Side-chain swaps in a minibinder against a C40 family peptidase

The starting design was a 69-residue minibinder, modelled with its strands, a loop and a helix resting against a C40 family peptidase from a Chitinophagales bacterium.

Target sequence: MPAKKIILILCLFLTAVKLSAQNPQPWWVTNPFIDSSAIKREVIADSILQFAKTFMYVPYVWGGATPEGGFDCSGFVRYVYKKFGIELPRTSGEQFDAGYPIPYVEAEKGDLILFTGMTPVFGTPAHVGIVISRDDQGFTFIHTASEKTGGVHISHSTDPSFYERFLEIRRVIIIPPQEK

Starting binder: DEEERVFEVRDRRGRRSPLRIVRERMPFPPGRIRFLVEYRGRHYVYVPAEGDPGDPESVQRLFVETVVN

Modelled complex:
């Protein structure tokens, strides 16, 4: 191929990549004509995660349910979602029954991620976090787990502490159908 | 690839309850097998170690020994 054609092709490709990377918000987030439950859910989930991240490093406290007193895993999740009108039960075991189960390939930010406890045989729901993102190896999530972990923080589901403990994804952000 | 079995188990007081066991591949890492167990409205996960039996009957016996009894 002539060098002129190769340079033109590379310039067109680079221009397209830059334009895509510089879009600050997807147009459907602010477009009043989009009536998709998935888009509404994403907007709420972004707000939930922004709020959740303001509590980074709040200490872990067993039975804790407030930023002032500290959080346990389910107390943190319950506190965050309550701000957005989503009432969750107090314990991670009860939160396992909240909303509805989601196949892991369909998981979205703002879904709950649940893990078993540290029991080596027949683990039960004992830990919960909020999904930030899914990748080809698992999930990034925000949570608080123990006093040793420095409070509210971000982890990956393949971290040694969580490897093989993954239980389920639960969707708790439920957009009501439009009234007729 | 998903296999489901239901067993009837008795606790120490003689109460009979269904024990539902689903054998499936783990979502991650891929290729590993896990057992999802439901018993009296509770959910459990068991991931066999290398060399452990991977059949529902063996998992049922282990569950009865470690959780029911």
């Amino acid at each position: 191929m002539p060098a002129k054609k190769i340079i033109l092709i590379l310039c067109l490709f680079l221009t397209a990549v830059k334009l895509s990377a510089q879009n600050p918000q997807p147009w459907w987030v602010t477009n009043p004509f989009i009536d998709s439950s998935a888009i509404k859910r994403e907007v709420i989930a972004d707000s939930i995660l922004q709020f959740a991240k303001t509590f980074m490093y709040v200490p872990y406290v067993w039975g804790g349910a407030t930023p002032e007193g500290g959080f346990d895993c389910s107390g943190f999740v319950r506190y965050v979602y309550k701000k957005f009108g989503i009432e969750l039960p107090r314990t991670s075991g009860e939160q396992f029954d909240a909303g509805y189960p989601i196949p892991y390939v369909e998981a979205e930010k703002g879904d709950l991620i649940l893990f078993t406890g540290m029991t080596p045989v027949f683990g039960t729901p004992a830990h919960v976090g909020i999904v930030i993102s899914r990748d080809d190896q698992g999930f990034t999530f925000i949570h608080t787990a123990s006093e040793k972990t420095g409070g509210v923080h971000i982890s990956h589901s393949t971290d040694p502490s969580f490897y093989e403990r993954f239980l389920e994804i639960r969707r708790v952000i439920i957009i009501p159908p439009q009234e007729k | 690839d998903e296999e489901e079995r239901v067993f009837e188990v008795r606790d120490r007081r003689g109460r009979r309850s269904p024990l539902r066991i689903v054998r499936e591949r783990m979502p991650f890492p891929p290729g590993r097998i896990r057992f999802l167990v439901e018993y009296r409205g509770r959910h459990y996960v068991y991931v066999p170690a290398e060399g452990d039996p991977g059949d529902p009957e063996s998992v049922q016996r282990l569950f009865v020994e470690t959780v029911v009894n």

The binder's fourth strand formed a backbone hydrogen bond with target Gly123, while side chains from its strands and helix gathered around the neighbouring Phe122. Elsewhere, a binder loop lay against target Tyr104, Tyr163 and Phe166. All structures and effects on binding described here were predicted by computer, not measured. Each step began from the best design so far, called the reference.

If V45L was made, the binder was predicted to bind the target better. On the fourth strand, binder Val45 had packed against target Thr116 and Leu167. Leucine kept the Thr116 contact and the backbone bond to Gly123, and met Arg165 in place of Leu167. Its longer hydrophobic side chain probably fitted this surface more closely. The variant became the reference.

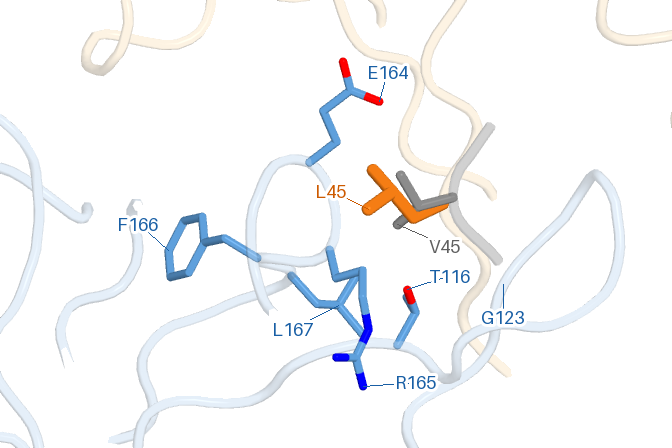
V45L near target Thr116, Gly123, Arg165 and Leu167, with the old side chain gray, the new one orange and target residues blue. These views use one predicted model apiece and draw its polar contacts as dashes; the text goes by what most predictions agree on, which may be fewer bonds.

On the next swap, R34Y, predicted binding went down sharply. Binder Arg34, on the third strand, had hydrogen-bonded to the backbone of target Phe166 and Leu167. With tyrosine, the binder could not be placed reliably. A rigid ring with one hydroxyl probably could not replace arginine's flexible reach and hydrogen-bond donors, and Arg34 stayed.

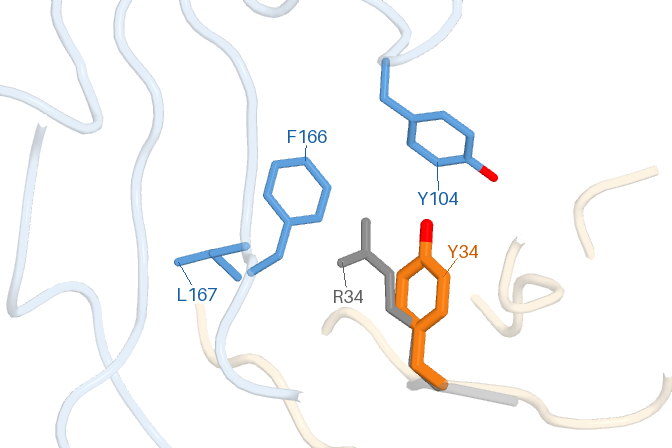
R34Y laid onto the reference pose, near target Tyr104, Phe166 and Leu167.

Compared with the reference, the binder carrying H43V+F63K showed a large loss of predicted affinity and was dropped. Binder His43, on the fourth strand, had touched target Phe96, and Phe63, on the helix, had touched target Phe122. Losing both rings and bringing a charge toward Phe122 could each have hurt, but no dependable complex emerged to show how.

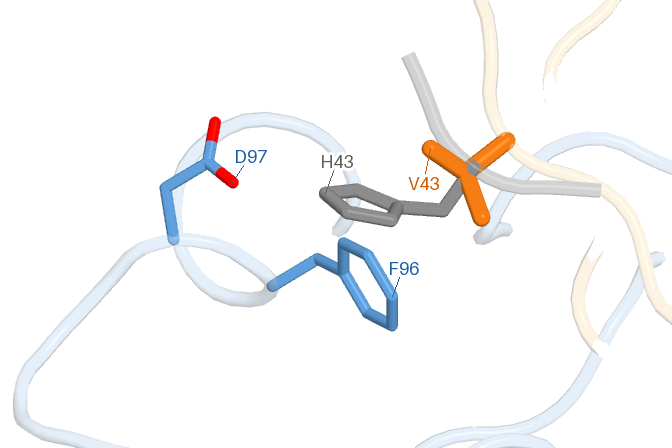
H43V beside target Phe96 and Asp97.

Were the binder to take on R25Q+R34Q, the calculation indicated, binding would fall steeply. Binder Arg25, on the second strand, had no lasting target contact, so suspicion fell on position 34, where glutamine is shorter than arginine and uncharged. That reading matched R34Y, although the pose was uncertain and neither swap was isolated. The reference stood.

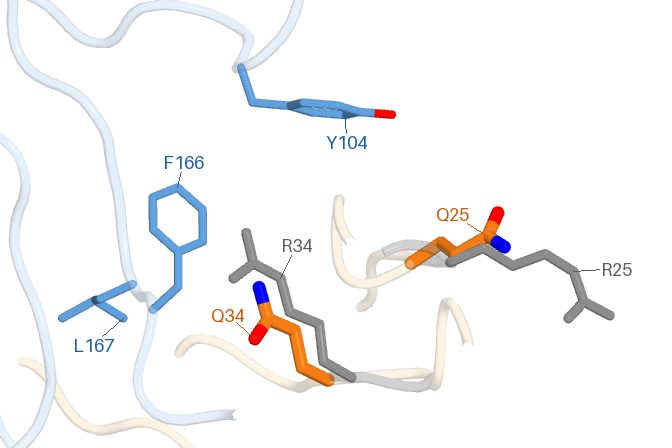
R25Q+R34Q, with target Tyr104, Phe166 and Leu167.

Variant V59A+F63W, assessed against the target, lost predicted affinity. Both binder helix positions had pressed on target Phe122. Tryptophan still did, but the small alanine only grazed it, suggesting a poorer fit around the ring. A contact gained between binder Phe28 and target Tyr104 did not compensate, and the pair was discarded.

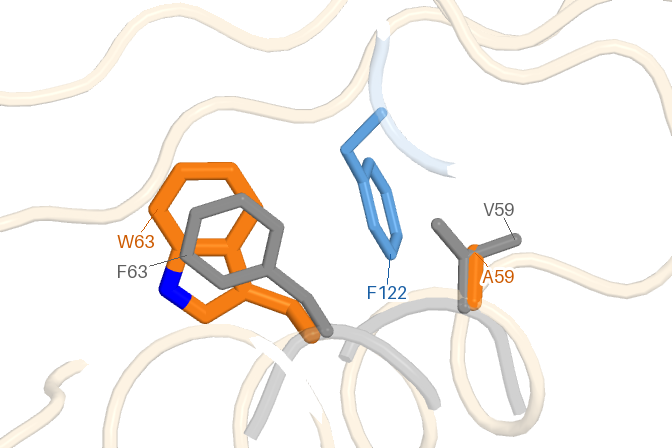
V59A+F63W around target Phe122.

If L36I+L45E was introduced, the binder was expected to bind far worse. Binder Leu36, on the third strand, had only brushed target Leu167, whereas Leu45 lay against target Thr116 and Arg165. Burying glutamate's charge there may have been costly even with an arginine nearby, though the isoleucine could also have contributed. The variant had no trustworthy pose and was set aside.

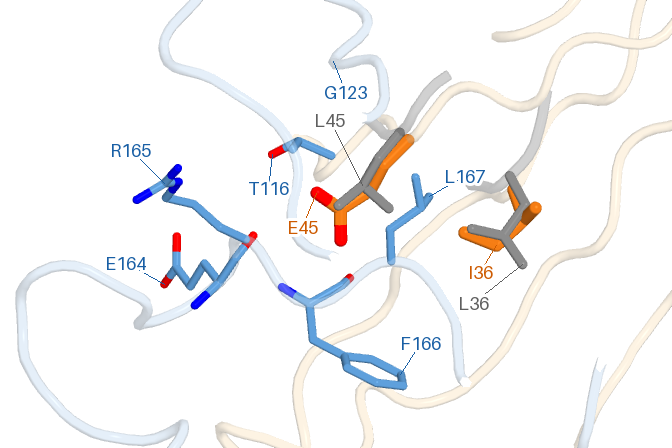
L36I+L45E near target Thr116, Arg165 and Leu167.

As for P27F+Y46Q, computed binding went far down. Binder Pro27, in the loop, had rested on target Tyr104, and Tyr46, on the fourth strand, had covered target Val121 and Phe122. Removing proline may have loosened the loop, while glutamine offered less hydrophobic surface than tyrosine. The binder's placement became unclear, and neither swap was kept.

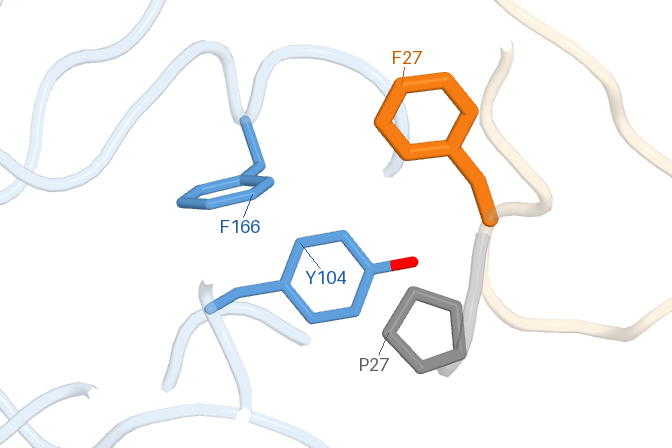
P27F laid onto the reference pose, near target Tyr104 and Phe166.

Relative to the reference, the binder with F63W alone showed a large loss of modelled affinity. Binder Phe63 had fitted against target Phe122, but the bulkier tryptophan gave no convincing complex. The same swap had done less harm alongside V59A, so the alanine may have made room for the larger ring. Phe63 remained.

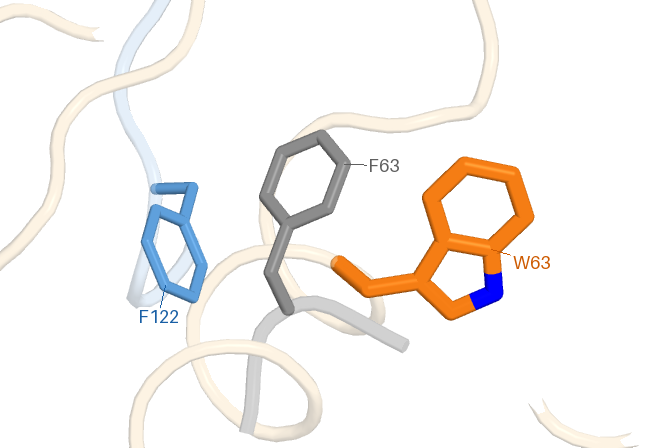
F63W laid onto the reference pose, beside target Phe122.

Were the binder to adopt R25A+V47R, the predicted result would be weaker binding. Binder position 25 made no steady contact before or after. In a binder loop, Val47 had packed against target Glu164, and arginine added a salt bridge and a hydrogen bond to that residue's backbone. However, binder Leu45 lost target Arg165, and binder Leu62 lost target Val121. The lost packing may have outweighed the new polar bonds, and the reference was unchanged.

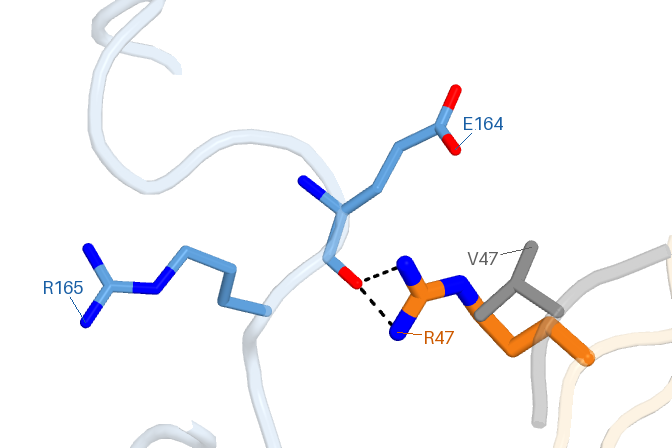
V47R beside target Glu164 and Arg165.

Variant L45F+L62D, modelled with the target, suffered a large loss in affinity and was not retained. Phenylalanine may have crowded the space that binder Leu45 filled beside target Thr116. On the helix, aspartate put a charge where binder Leu62 had met the hydrophobic target residues Val121 and Phe122. With both swaps made together and no reliable pose, the cause stayed open.

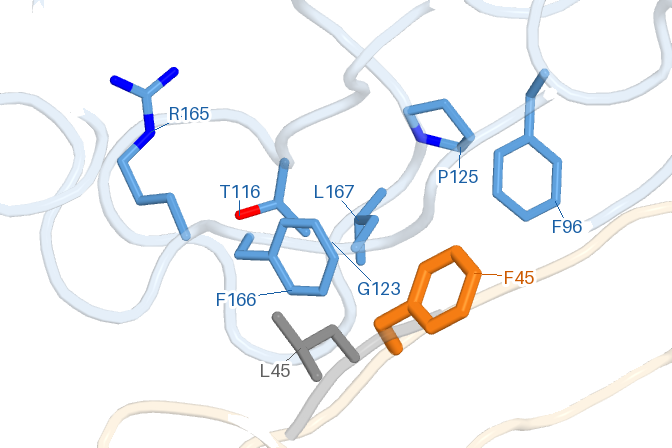
L45F among target Phe96, Thr116, Arg165 and Leu167.

If Y44Q was made, the binder was predicted to bind worse. On the binder's fourth strand, glutamine touched target Phe122 and Thr124 just as tyrosine had, so the contacts alone did not explain the loss. A broad aromatic face may simply have covered them better. Tyr44 was kept.

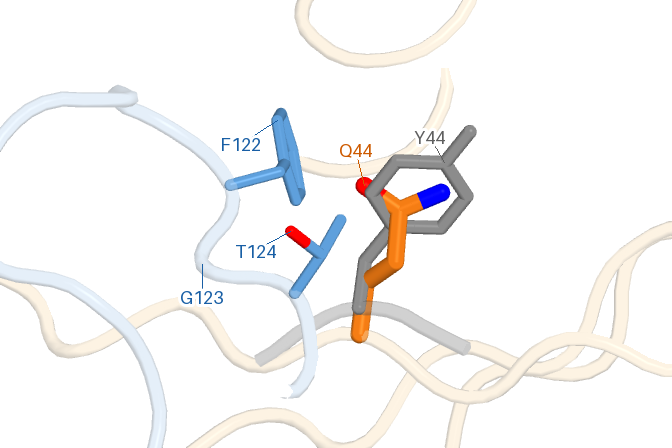
Y44Q beside target Phe122, Gly123 and Thr124.

At the step that tried R25Q+P29A, predicted binding went up. Binder Gln25, like the arginine before it, had no steady target partner. In the binder loop, Ala29 only skimmed target Tyr163, where proline had packed, but binder Met26 now reached Tyr163 and binder Phe28 gained contact with target Tyr104. The loop may have settled better without that proline, although neither swap was tested alone. Both entered the reference, and the tolerance of Gln25 pointed further to R34Q as the earlier problem.

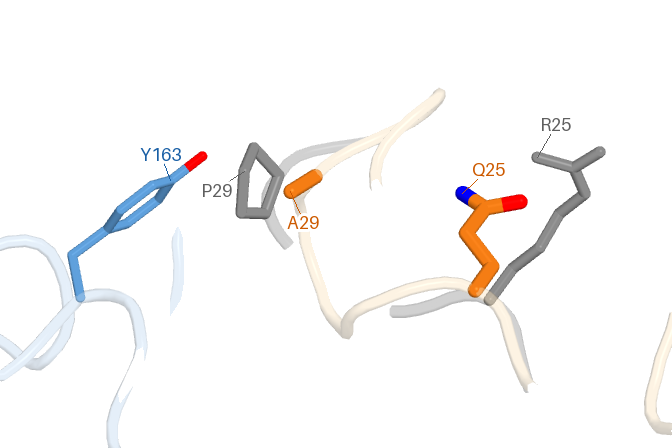
R25Q+P29A, with target Tyr163.

Against this new reference, the binder carrying F28D+L45V showed a steep fall in computed affinity and was rejected. Binder Phe28 had nestled among target Tyr104, Arg134 and the stretch from Asp136 to Phe139. The variant found no clear pose. Since valine at binder position 45 had supported a complex in the starting design, trading the Phe28 ring for a small charged group was probably the greater harm.

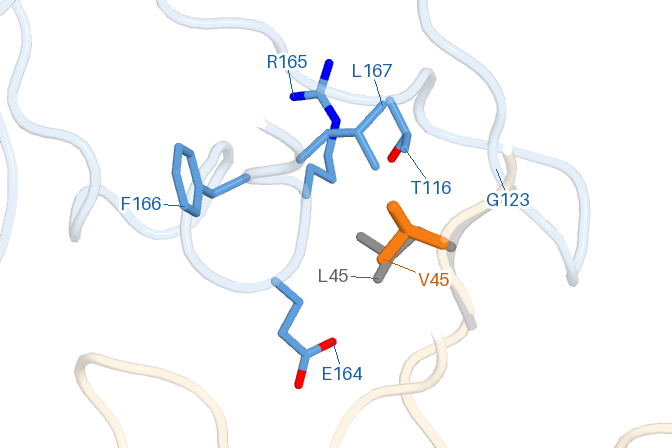
L45V laid onto the reference pose, near target Thr116, Gly123 and Arg165.

Were the binder to take on E50P+T66L, the expected result would be improved binding. On the helix, binder Thr66 had scarcely reached target Phe122, whereas the longer, nonpolar leucine packed against it. Binder Leu45 also gained a backbone hydrogen bond with Phe122. Binder loop position 50 had no lasting target contact in either form, though proline may have stiffened the loop, so the credit belonged to the pair. Both swaps were carried forward.

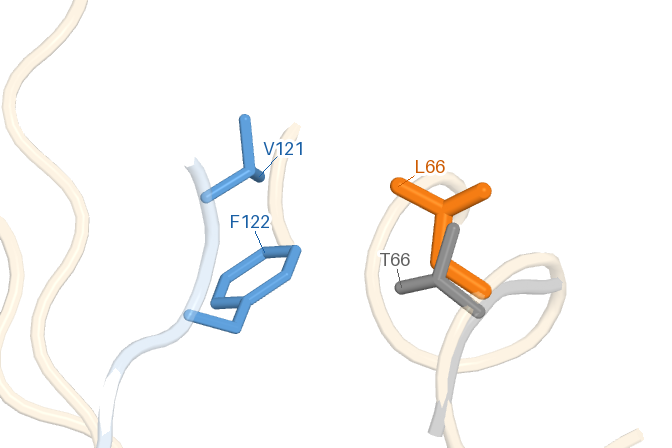
T66L beside target Val121 and Phe122.

Variant F28N+R34F, evaluated against the target, lost heavily in predicted affinity. Asparagine removed the binder ring that had lain by target Tyr104 and Phe139, and the phenylalanine side chain could not donate hydrogen bonds to the backbone of target Phe166 and Leu167. Either loss might explain why no credible complex was found. The reference held.

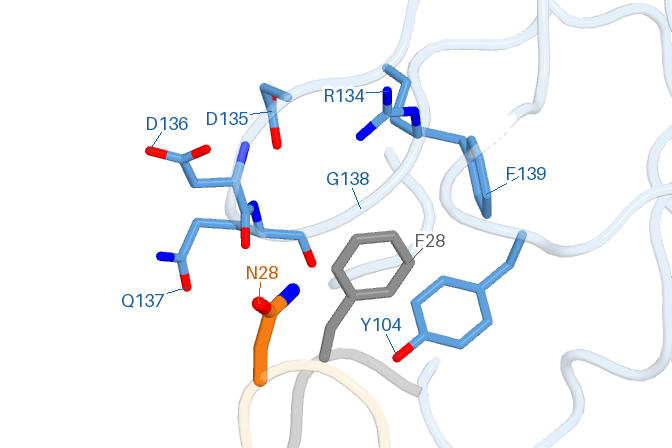
F28N laid onto the reference pose, near target Tyr104, Arg134 and Phe139.

The best design overall carried R25Q+P29A+L45 in place of valine, together with E50P+T66L, and was predicted to bind far better than the start, with a confidently modelled interface.

Final binder: DEEERVFEVRDRRGRRSPLRIVREQMPFAPGRIRFLVEYRGRHYLYVPAPGDPGDPESVQRLFVELVVN

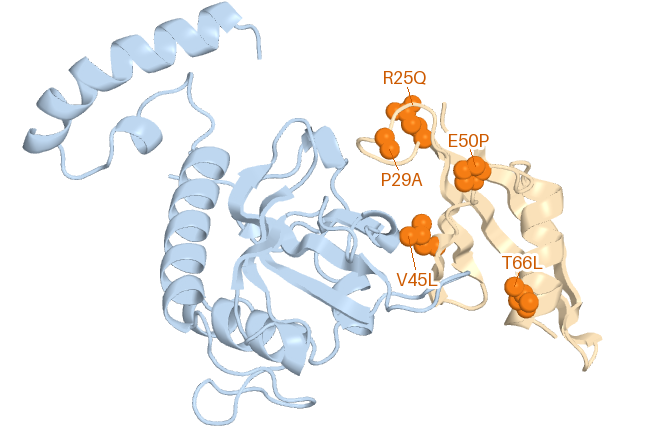
The final complex, with the target pale blue, the binder pale orange and side chains that differ from the start as orange spheres.

The predictions favored a close hydrophobic enclosure of target Phe122, built from binder Val37, Tyr44, Tyr46, Val59, Leu62, Phe63, Leu66 and Val67. They preferred leucine to valine at binder position 45, whose backbone paired with target Phe122 and Gly123. They also favored an aromatic binder Phe28 beside target Tyr104 and Phe139, and an arginine at binder position 34 to reach the backbone of target Phe166 and Leu167. Binder Arg32 formed a salt bridge with target Glu164 but was never varied, while binder positions 25, 29 and 50 accepted change.

The clearest things to avoid in the binder were tyrosine at 34, glutamine at 44 and oversized tryptophan at 63. Paired swaps also argued, less directly, against charges at the packing positions 28, 45, 62 and 63, and against gaining a salt bridge at the expense of existing packing.